# Designing a minibinder against a Microcystis transposase zinc-finger protein

The target is the transposase IS204/IS1001/IS1096/IS1165 zinc-finger domain-containing protein from Microcystis.

Target sequence: MDWHLDRLLKLPDMTVVKVQEIEGLIFLSLESLKEGIICPHCGNYTEDVHQRREVLVRDLSICGGGVYLKVPRRQFICSECGRYTTEELEGMVFKRHHTERYEEYVYGRVVATTVKQVSREEQLKEDEIQAIFEAVSEEKNQKN

Starting binder sequence: DRDEIERVYAQMALFYALIIMAMAEYAEENPGGEFTPEFIEQLRELLEELEELDEEYARLRAAQ

Computed backbone of the complex, before any changes:
């Protein structure tokens, strides 16, 4: 039985294969458990990777030390329609370079304290903390 | 209730920290840092505990 580390990060199609510690920061290298995607333009499955790049994404911290994920992000070409698609990965907020669970954590800290205090704790600018709070608040309102 | 949700979240944070610290120690002892199946198996019990807490957390959140 092969156990994967996808449950550690709550990223259902990713596993952790490597760890590095550099200057008190933890870097986890991820690998995808899926070989392909469903093309959103025509619905056909493709495994044809056109480009691969590594994106750095912040996750939950440990003992005041930052934890970062090295996420392989792939662009596929569909053999049926010829269009390119960059895979979307669950649990990621690529625009802000955070995992979703990190942003949920930040939201909870803002509720318990203030934007200014969380900005100091997480070493992020107040406007970024505010943006996270507003985005997560909007998601929670959709559930109500 | 809210106290129980916070307790479960704190336990999840504890097990997450234990796993990450074990990985950091592994990296110091194993140049290159690539995980072996044997190391992943050693973490299995901690991962199972984290999964159980995650399921409990989800149940408690859904009840609110």
């Amino acid at each position: 039985m092969d156990w994967h580390l996808d449950r550690l990060l709550k990223l259902p199609d990713m596993t952790v294969v490597k760890v590095q510690e550099i200057e008190g920061l933890i870097f986890l290298s991820l690998e995808s458990l899926k070989e392909g995607i469903i093309c959103p333009h025509c619905g056909n499955y493709t495994e044809d990777v056109h480009q691969r790049r590594e994106v750095l994404v912040r996750d939950l911290s440990i003992c005041g030390g930052g934890v970062y994920l090295k996420v392989p992000r792939r662009q596929f070409i569909c053999s049926e329609c010829g269009r390119y698609t960059t895979e979307e990965l669950e649990g990621m907020v690529f625009k802000r370079h955070h995992t979703e669970r990190y942003e949920e954590y930040v939201y909870g800290r803002v509720v318990a304290t203030t934007v200014k205090q969380v900005s100091r704790e997480e070493q992020l600018k107040e406007d970024e903390i505010q943006a996270i709070f507003e985005a997560v608040s909007e998601e929670k309102n959709q559930k109500n | 209730d809210r106290d129980e949700i916070e307790r479960v979240y704190a336990q999840m944070a504890l097990f997450y920290a234990l796993i990450i610290m074990a990985m950091a120690e592994y990296a110091e002892e194993n140049p290159g840092g690539e995980f072996t199946p044997e190391f992943i198996e050693q973490l299995r019990e901690l991962l199972e505990e984290l999964e159980e807490l995650d399921e409990e957390y989800a149940r408690l959140r859904a009840a609110q």

Every structure and every effect on binding described here is a computer prediction, with nothing measured.

## I20T/A27E/E41D

Q: What does I20T/A27E/E41D do to the starting binder?

A: It is predicted to impair binding. Polar threonine and glutamate replace nonpolar residues in the first helix, and an acidic side chain shortens in the second. Neither version can be placed reliably on the target, so contacts offer no explanation. The start remains the baseline.

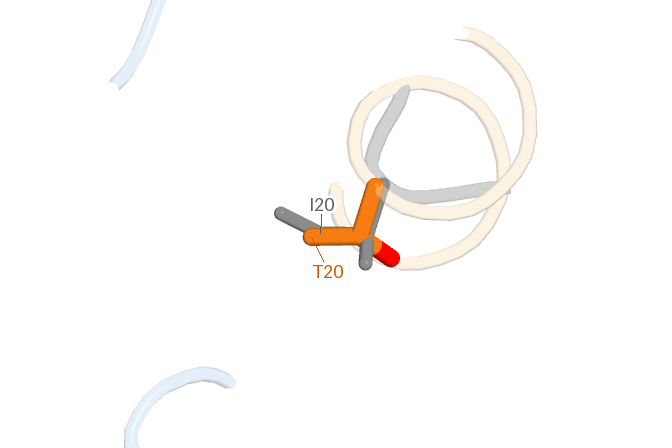
I20T, with the old binder laid onto the new pose and the old side chain gray, the new one orange; target residues, blue in these close-ups, are too distant to appear. The close-ups each come from a single predicted structure, whose polar contacts are dashed; some don't hold up in repeat predictions, and the text doesn't count them.

## Y16E/F35M/I40W

Q: How does Y16E/F35M/I40W fare?

A: This trial is predicted to impair binding. The first helix and the connecting loop each lose an aromatic ring, while the second helix gains one. The binder's placement stays uncertain, and no single change can be blamed.

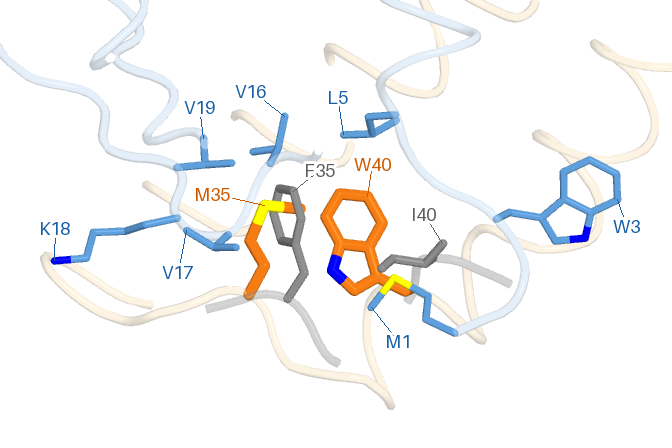
F35M/I40W beside target Met1, Trp3, Leu5 and Val16 through Val19.

## E51D

Q: Does E51D, in the second helix, make a difference?

A: Predicted binding is essentially unchanged. Aspartate keeps the negative charge on a shorter side chain, and neither version has a dependable position on the target. The baseline keeps Glu51.

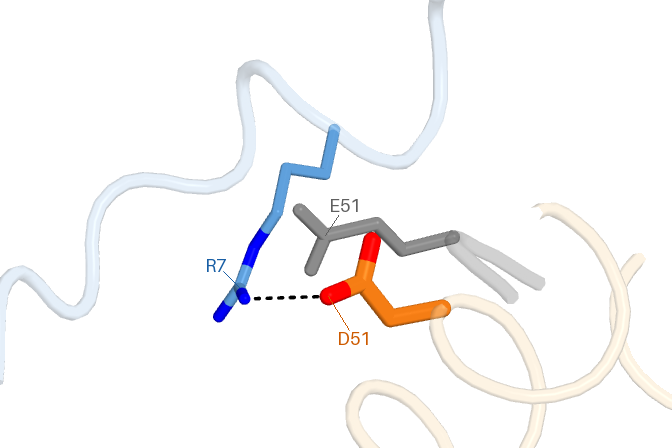
E51D near target Arg7.

## I19L/E34L/E41P

Q: What follows from I19L/E34L/E41P?

A: The combination is predicted to impair binding. It reshapes a hydrophobic side chain in the first helix and removes charges from the loop and second helix. Proline may disturb that helix, but there are no trustworthy contacts to support an explanation.

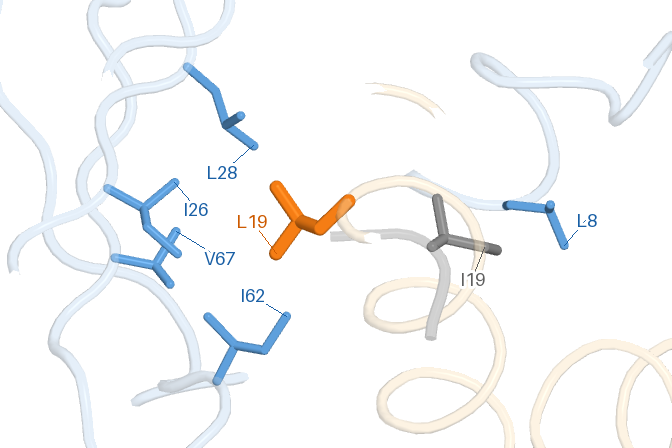
I19L among target Leu8, Ile26, Leu28, Ile62 and Val67.

## D54S

Q: What happens with D54S?

A: Exchanging this second-helix aspartate for a small, neutral serine is predicted to impair binding. The lost charge may matter, though the binding arrangement is unresolved both before and after.

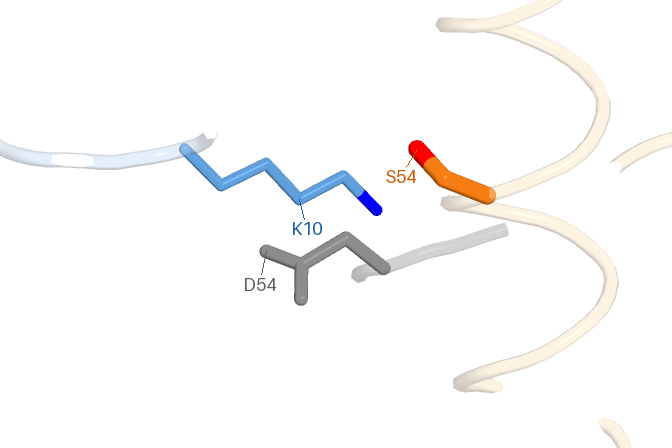
D54S near target Lys10.

## A24L

Q: What is the effect of A24L, in the first helix?

A: It is predicted to improve binding greatly, and it becomes the baseline. The binder now settles into a definite position, with Leu24 against Val19 and Ile26 on the target's strands. Leucine reaches farther than alanine and probably anchors the helix by covering these hydrophobic side chains.

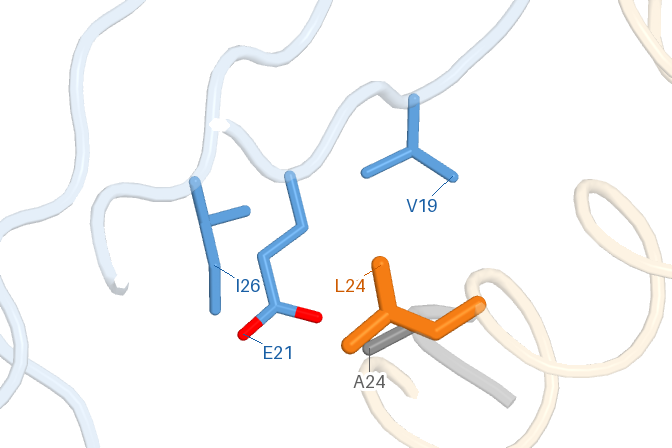
A24L beside target Val19, Glu21 and Ile26.

## A13V

Q: How does the new baseline respond to A13V?

A: The change is predicted to impair binding severely. Binder Ala13 has no consistent contact with the target, so contacts do not explain why the placement becomes unreliable. Valine branches close to the backbone and may suit the first helix less well than alanine.

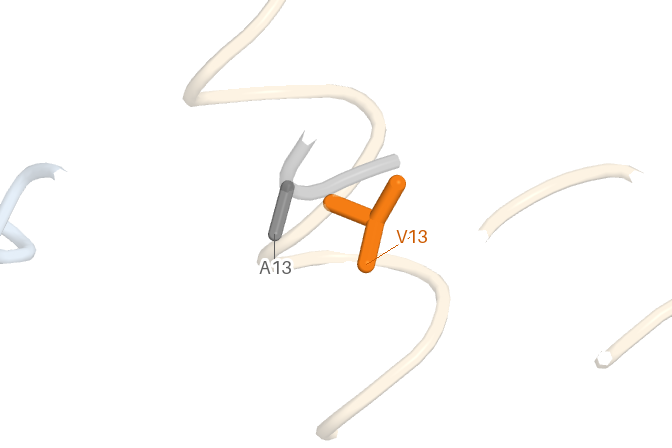
A13V, with no target residue near enough to draw.

## D54Y

Q: What does D54Y do on this baseline?

A: It is predicted to impair binding sharply. Binder Asp54 lies against target Lys10 and forms a salt bridge with it; with tyrosine, the binder has no settled position. Losing that charge pair without a replacement is a plausible cause.

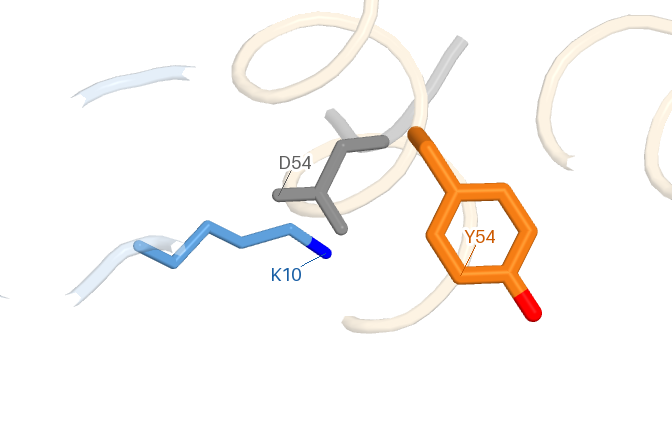
D54Y near target Lys10, with the variant laid onto the earlier design's pose.

## Y9M/D54Y/R61K

Q: And what about Y9M/D54Y/R61K?

A: This set is also predicted to impair binding greatly. In the baseline, Tyr9 only grazes target Tyr105, Arg61 has no lasting partner, and Asp54 pairs with target Lys10. The variant cannot be positioned reliably. D54Y alone does similar damage, so the other changes evidently fail to rescue it.

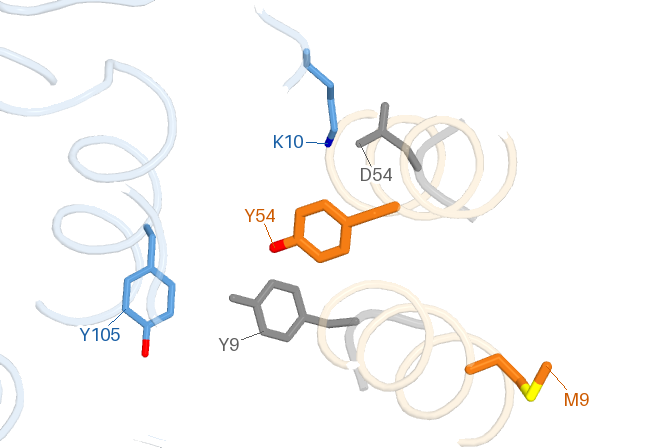
Y9M/D54Y near target Lys10 and Tyr105, with the variant laid onto the earlier design's pose.

## M23I

Q: How does M23I turn out?

A: It is predicted to impair binding severely. From the first helix, Met23 nestles against target Leu5, Leu8 and Val19, whereas isoleucine leaves the complex ill defined. Both are hydrophobic, which points to shape: a branch next to the backbone may fit this spot poorly.

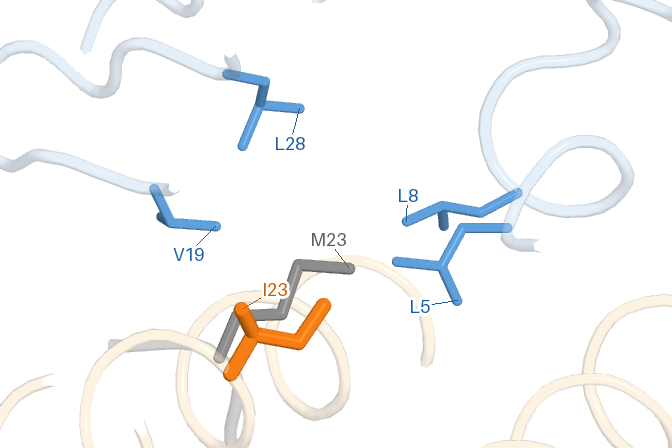
M23I among target Leu5, Leu8, Val19 and Leu28.

## F35W/I40M/E41L

Q: What comes of F35W/I40M/E41L?

A: These changes are predicted to impair binding. The binder's loop residue Phe35 covers target Leu5 and Val16 through Val19, with a hydrogen bond between its backbone and that of Val17. Trp35 rests on only Leu5 and Val17, and hydrogen bonds to the Val16 backbone instead. Met40 keeps Ile40's contacts with target Trp3 and Leu5, and Leu41, like Glu41, just brushes Trp3.

Elsewhere, binder Tyr16 gains a hydrogen bond to target Asp59, Leu24 reaches target Gln20 and Glu21, and Glu34 leaves target Val17. A poorer loop fit may outweigh the gains, though F35W is not tested alone.

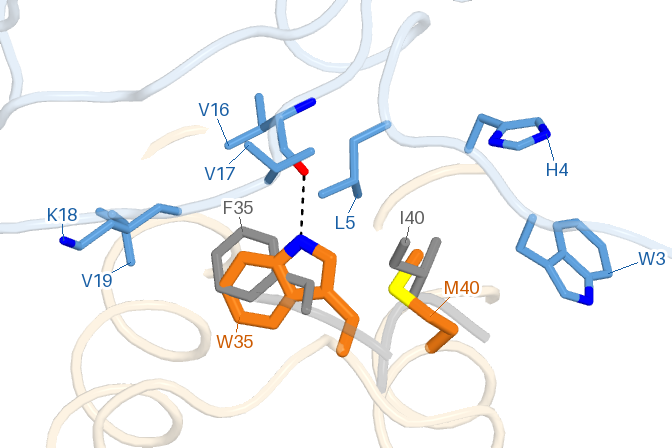
F35W/I40M beside target Trp3, His4, Leu5 and Val16 through Val19.

## F35R

Q: What does F35R do by itself?

A: Arginine here is predicted to impair binding greatly. Phe35's contacts with target Leu5 and the Val16 to Val19 strand give way to an uncertain placement. A flexible, charged side chain is probably a poor cover for this largely hydrophobic patch, especially with target Lys18 nearby.

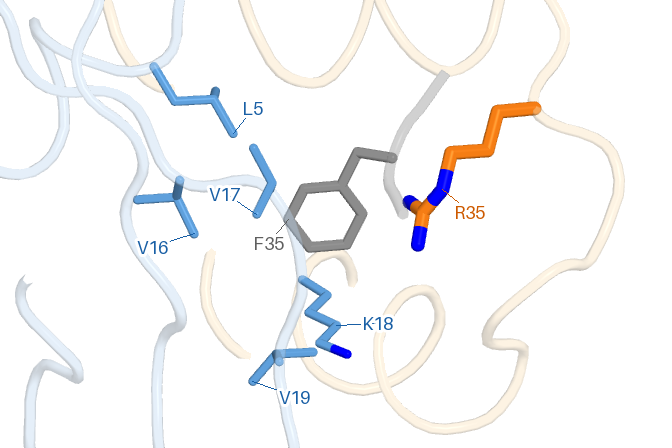
F35R near target Leu5 and Val16 through Val19, with the variant laid onto the earlier design's pose.

## D54P

Q: What is the outcome of D54P?

A: It is predicted to impair binding severely, leaving no reliable arrangement of the complex. Proline cannot replace Asp54's salt bridge to target Lys10. It also lacks the backbone hydrogen a helix relies on, so it may distort the second helix.

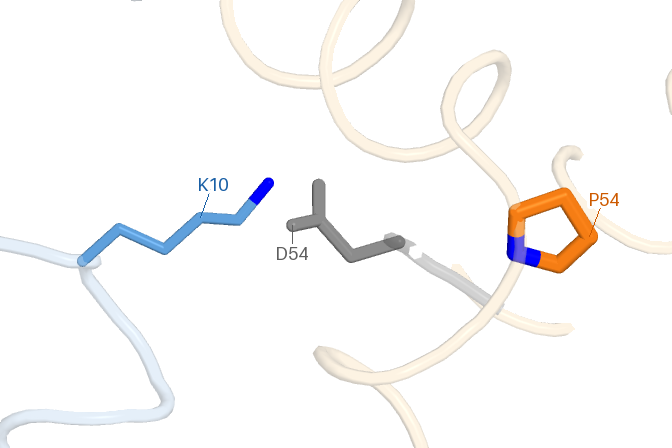
D54P near target Lys10, with the variant laid onto the earlier design's pose.

## L50K

Q: How does L50K, also in the second helix, fare?

A: The change is predicted to impair binding. Leu50 lightly touches target Leu8; Lys50 hydrogen bonds to the Leu8 backbone but brings a positive charge close to target Arg101. The binder shifts: its Met23 leaves target Leu5, and it loses both Glu34's contact and Phe35's backbone bond with target Val17. Repulsion may cost more than the new bond provides.

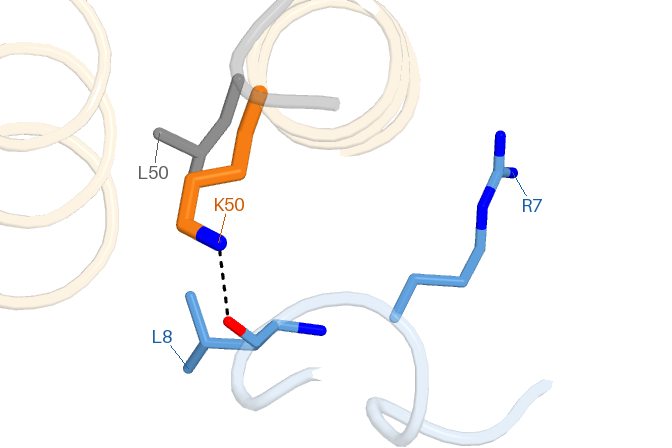
L50K beside target Arg7 and Leu8.

## M12F/F35Y/L47I

Q: What results from M12F/F35Y/L47I?

A: Together they are predicted to impair binding greatly. In the baseline, Met12 skims target Lys10, Phe35 covers target Leu5 and the neighboring strand, and Leu47 rests on target Leu5 and Leu8. The variant has no dependable position. Added bulk, a new hydroxyl or altered branching could each be responsible.

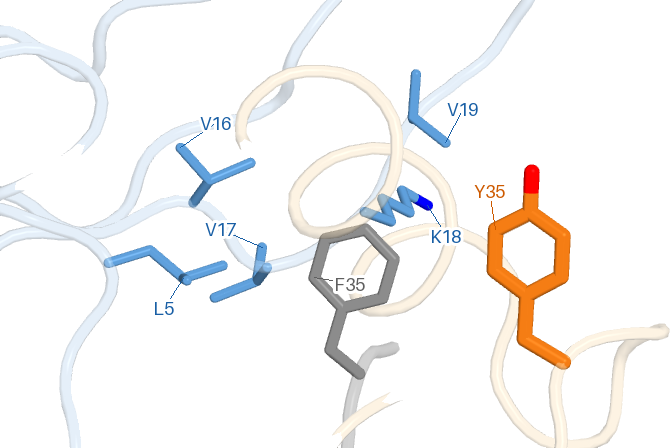
F35Y near target Leu5 and Val16 through Val19, with the variant laid onto the earlier design's pose.

## M23L/E51D/D54Y

Q: What happens when M23L/E51D/D54Y are made together?

A: They are predicted to improve binding greatly, and all are carried into the baseline. Leu23 keeps Met23's contacts with target Leu5 and Val19 but not Leu8. Glu51 pairs with target Arg7, whereas Asp51 pairs with target Lys10. Tyr54 gives up Asp54's salt bridge and lies against target Lys10 and Arg101.

Elsewhere, binder Glu6 gains a salt bridge to target Arg109, and Tyr16 touches target Leu9 and hydrogen bonds to Asp59. Binder Ile20 leaves target Leu28, while Glu34's contact and Phe35's backbone bond with target Val17 disappear.

D54Y alone is predicted to be very damaging, so context matters. Asp51 may take over the pairing with Lys10, freeing the ring to lie along the long basic side chains, but no change can be credited individually.

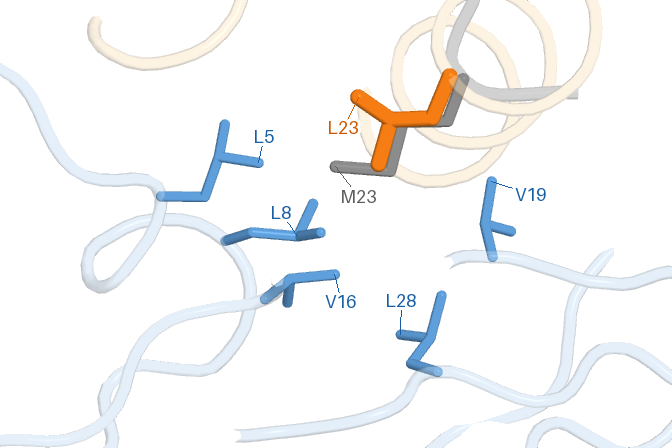
M23L among target Leu5, Leu8, Val16, Val19 and Leu28.

## I20L/L24H/E55W

Q: How does I20L/L24H/E55W compare with this baseline?

A: It is predicted to impair binding severely. Baseline Ile20 sits against target Ile26, Ile62 and Val67, Leu24 against target Val19, Gln20 and Glu21, and Glu55 forms a salt bridge with target Lys10. The variant's placement is unreliable. Reshaping one hydrophobic anchor, making another polar and removing a charge pair could all contribute.

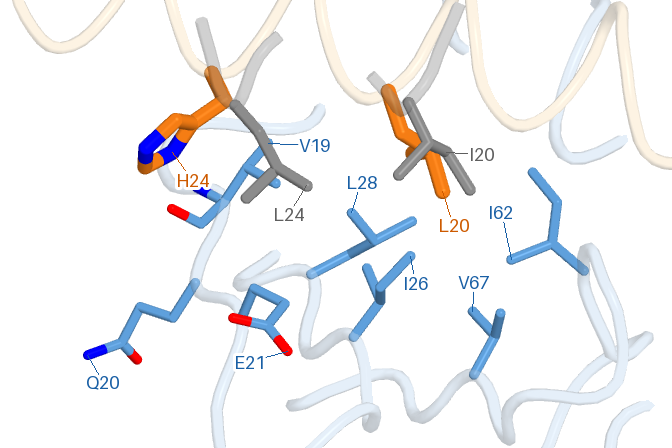
L24H/I20L beside target Val19, Gln20, Glu21, Ile26, Leu28, Ile62 and Val67.

## E6Y/Y16N/L50N

Q: What does E6Y/Y16N/L50N do?

A: This trial is predicted to impair binding greatly, and the complex loses its definition. Baseline Glu6 pairs with target Arg109, and Leu50 touches target Leu8. Tyr16 lies among target Leu8, Leu9, Leu60, Ile62 and Val67 while hydrogen bonding to Asp59. Small, polar asparagines probably cannot replace this hydrophobic coverage, although the lost salt bridge may matter too.

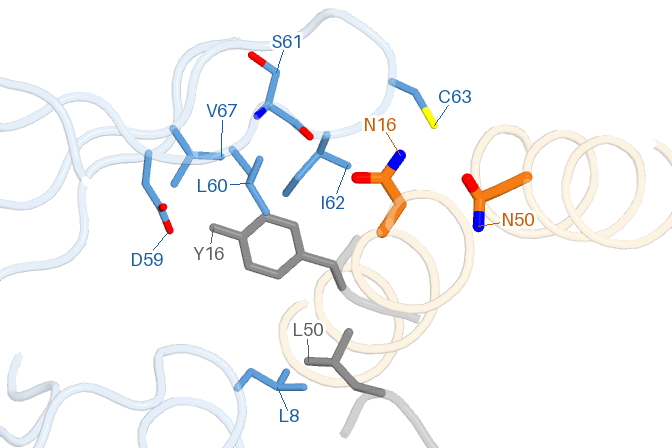
Y16N/L50N near target Leu8, Asp59, Leu60, Ile62 and Val67.

## R2Q/E48D/L50F

Q: What is the effect of R2Q/E48D/L50F?

A: The set is predicted to improve binding and becomes the baseline. Gln2 still touches target Ala112 but lacks Arg2's hydrogen bond to its backbone. Asp48 forms a salt bridge with target Arg7, which Glu48 only grazes, and Phe50 keeps Leu50's contact with target Leu8. Binder Leu47 gains a backbone hydrogen bond to target Arg7, while Tyr16 leaves target Leu9. Closer engagement around Arg7 and Leu8 may explain the gain, though the changes are not separated.

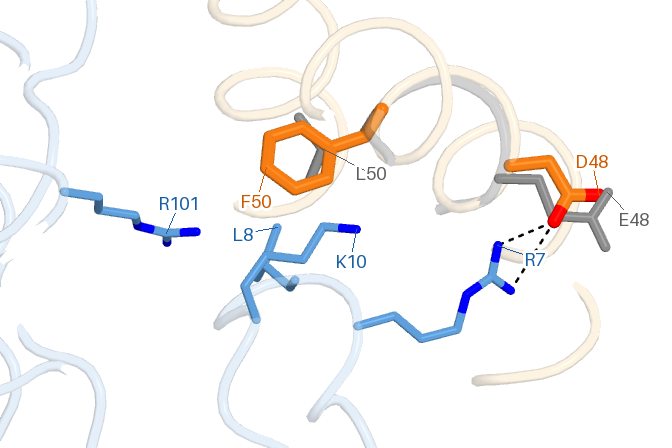
L50F/E48D beside target Arg7, Leu8, Lys10 and Arg101.

## The final design

The best design carries R2Q/M23L/A24L/E48D/L50F/E51D/D54Y. It has a confidently modelled interface and is predicted to bind far better than the start.

Final binder sequence: DQDEIERVYAQMALFYALIIMALLEYAEENPGGEFTPEFIEQLRELLDEFDELYEEYARLRAAQ

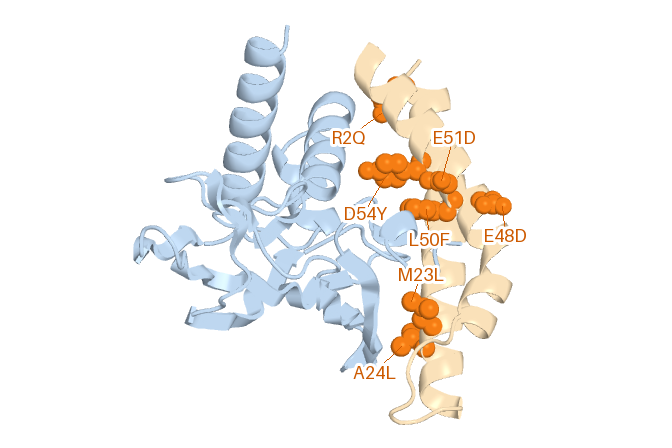
The final complex, with the target pale blue, the binder pale orange and side chains that differ from the start as orange spheres.

## What this target wants from a binder

The predictions favor a well-fitted hydrophobic face. On the binder's first helix, Tyr16 and Ile20 cover target Ile62 and Val67, with Tyr16 also hydrogen bonding to Asp59 and the Leu60 backbone. Leu23 and Leu24 meet target Val19, and leucine at 24 is the only gain traced to a single change. Phe35 in the loop covers target Leu5 and the adjacent strand, Ile40 meets target Trp3 and Leu5, and Leu47 and Phe50 rest on target Leu8.

Around that face, the predictions favor acidic partners for the target's basic residues: Asp48 and Asp51 for Arg7, Asp51 and Glu55 for Lys10, and Glu6 for Arg109. Tyrosine at binder position 54 is favored only in the company of M23L/E51D.

They argue against positive charge at binder positions 35 and 50, valine at 13, isoleucine at 23 and proline at 54. Making the hydrophobic anchors polar also looks unfavorable, though much of that evidence comes from combined changes.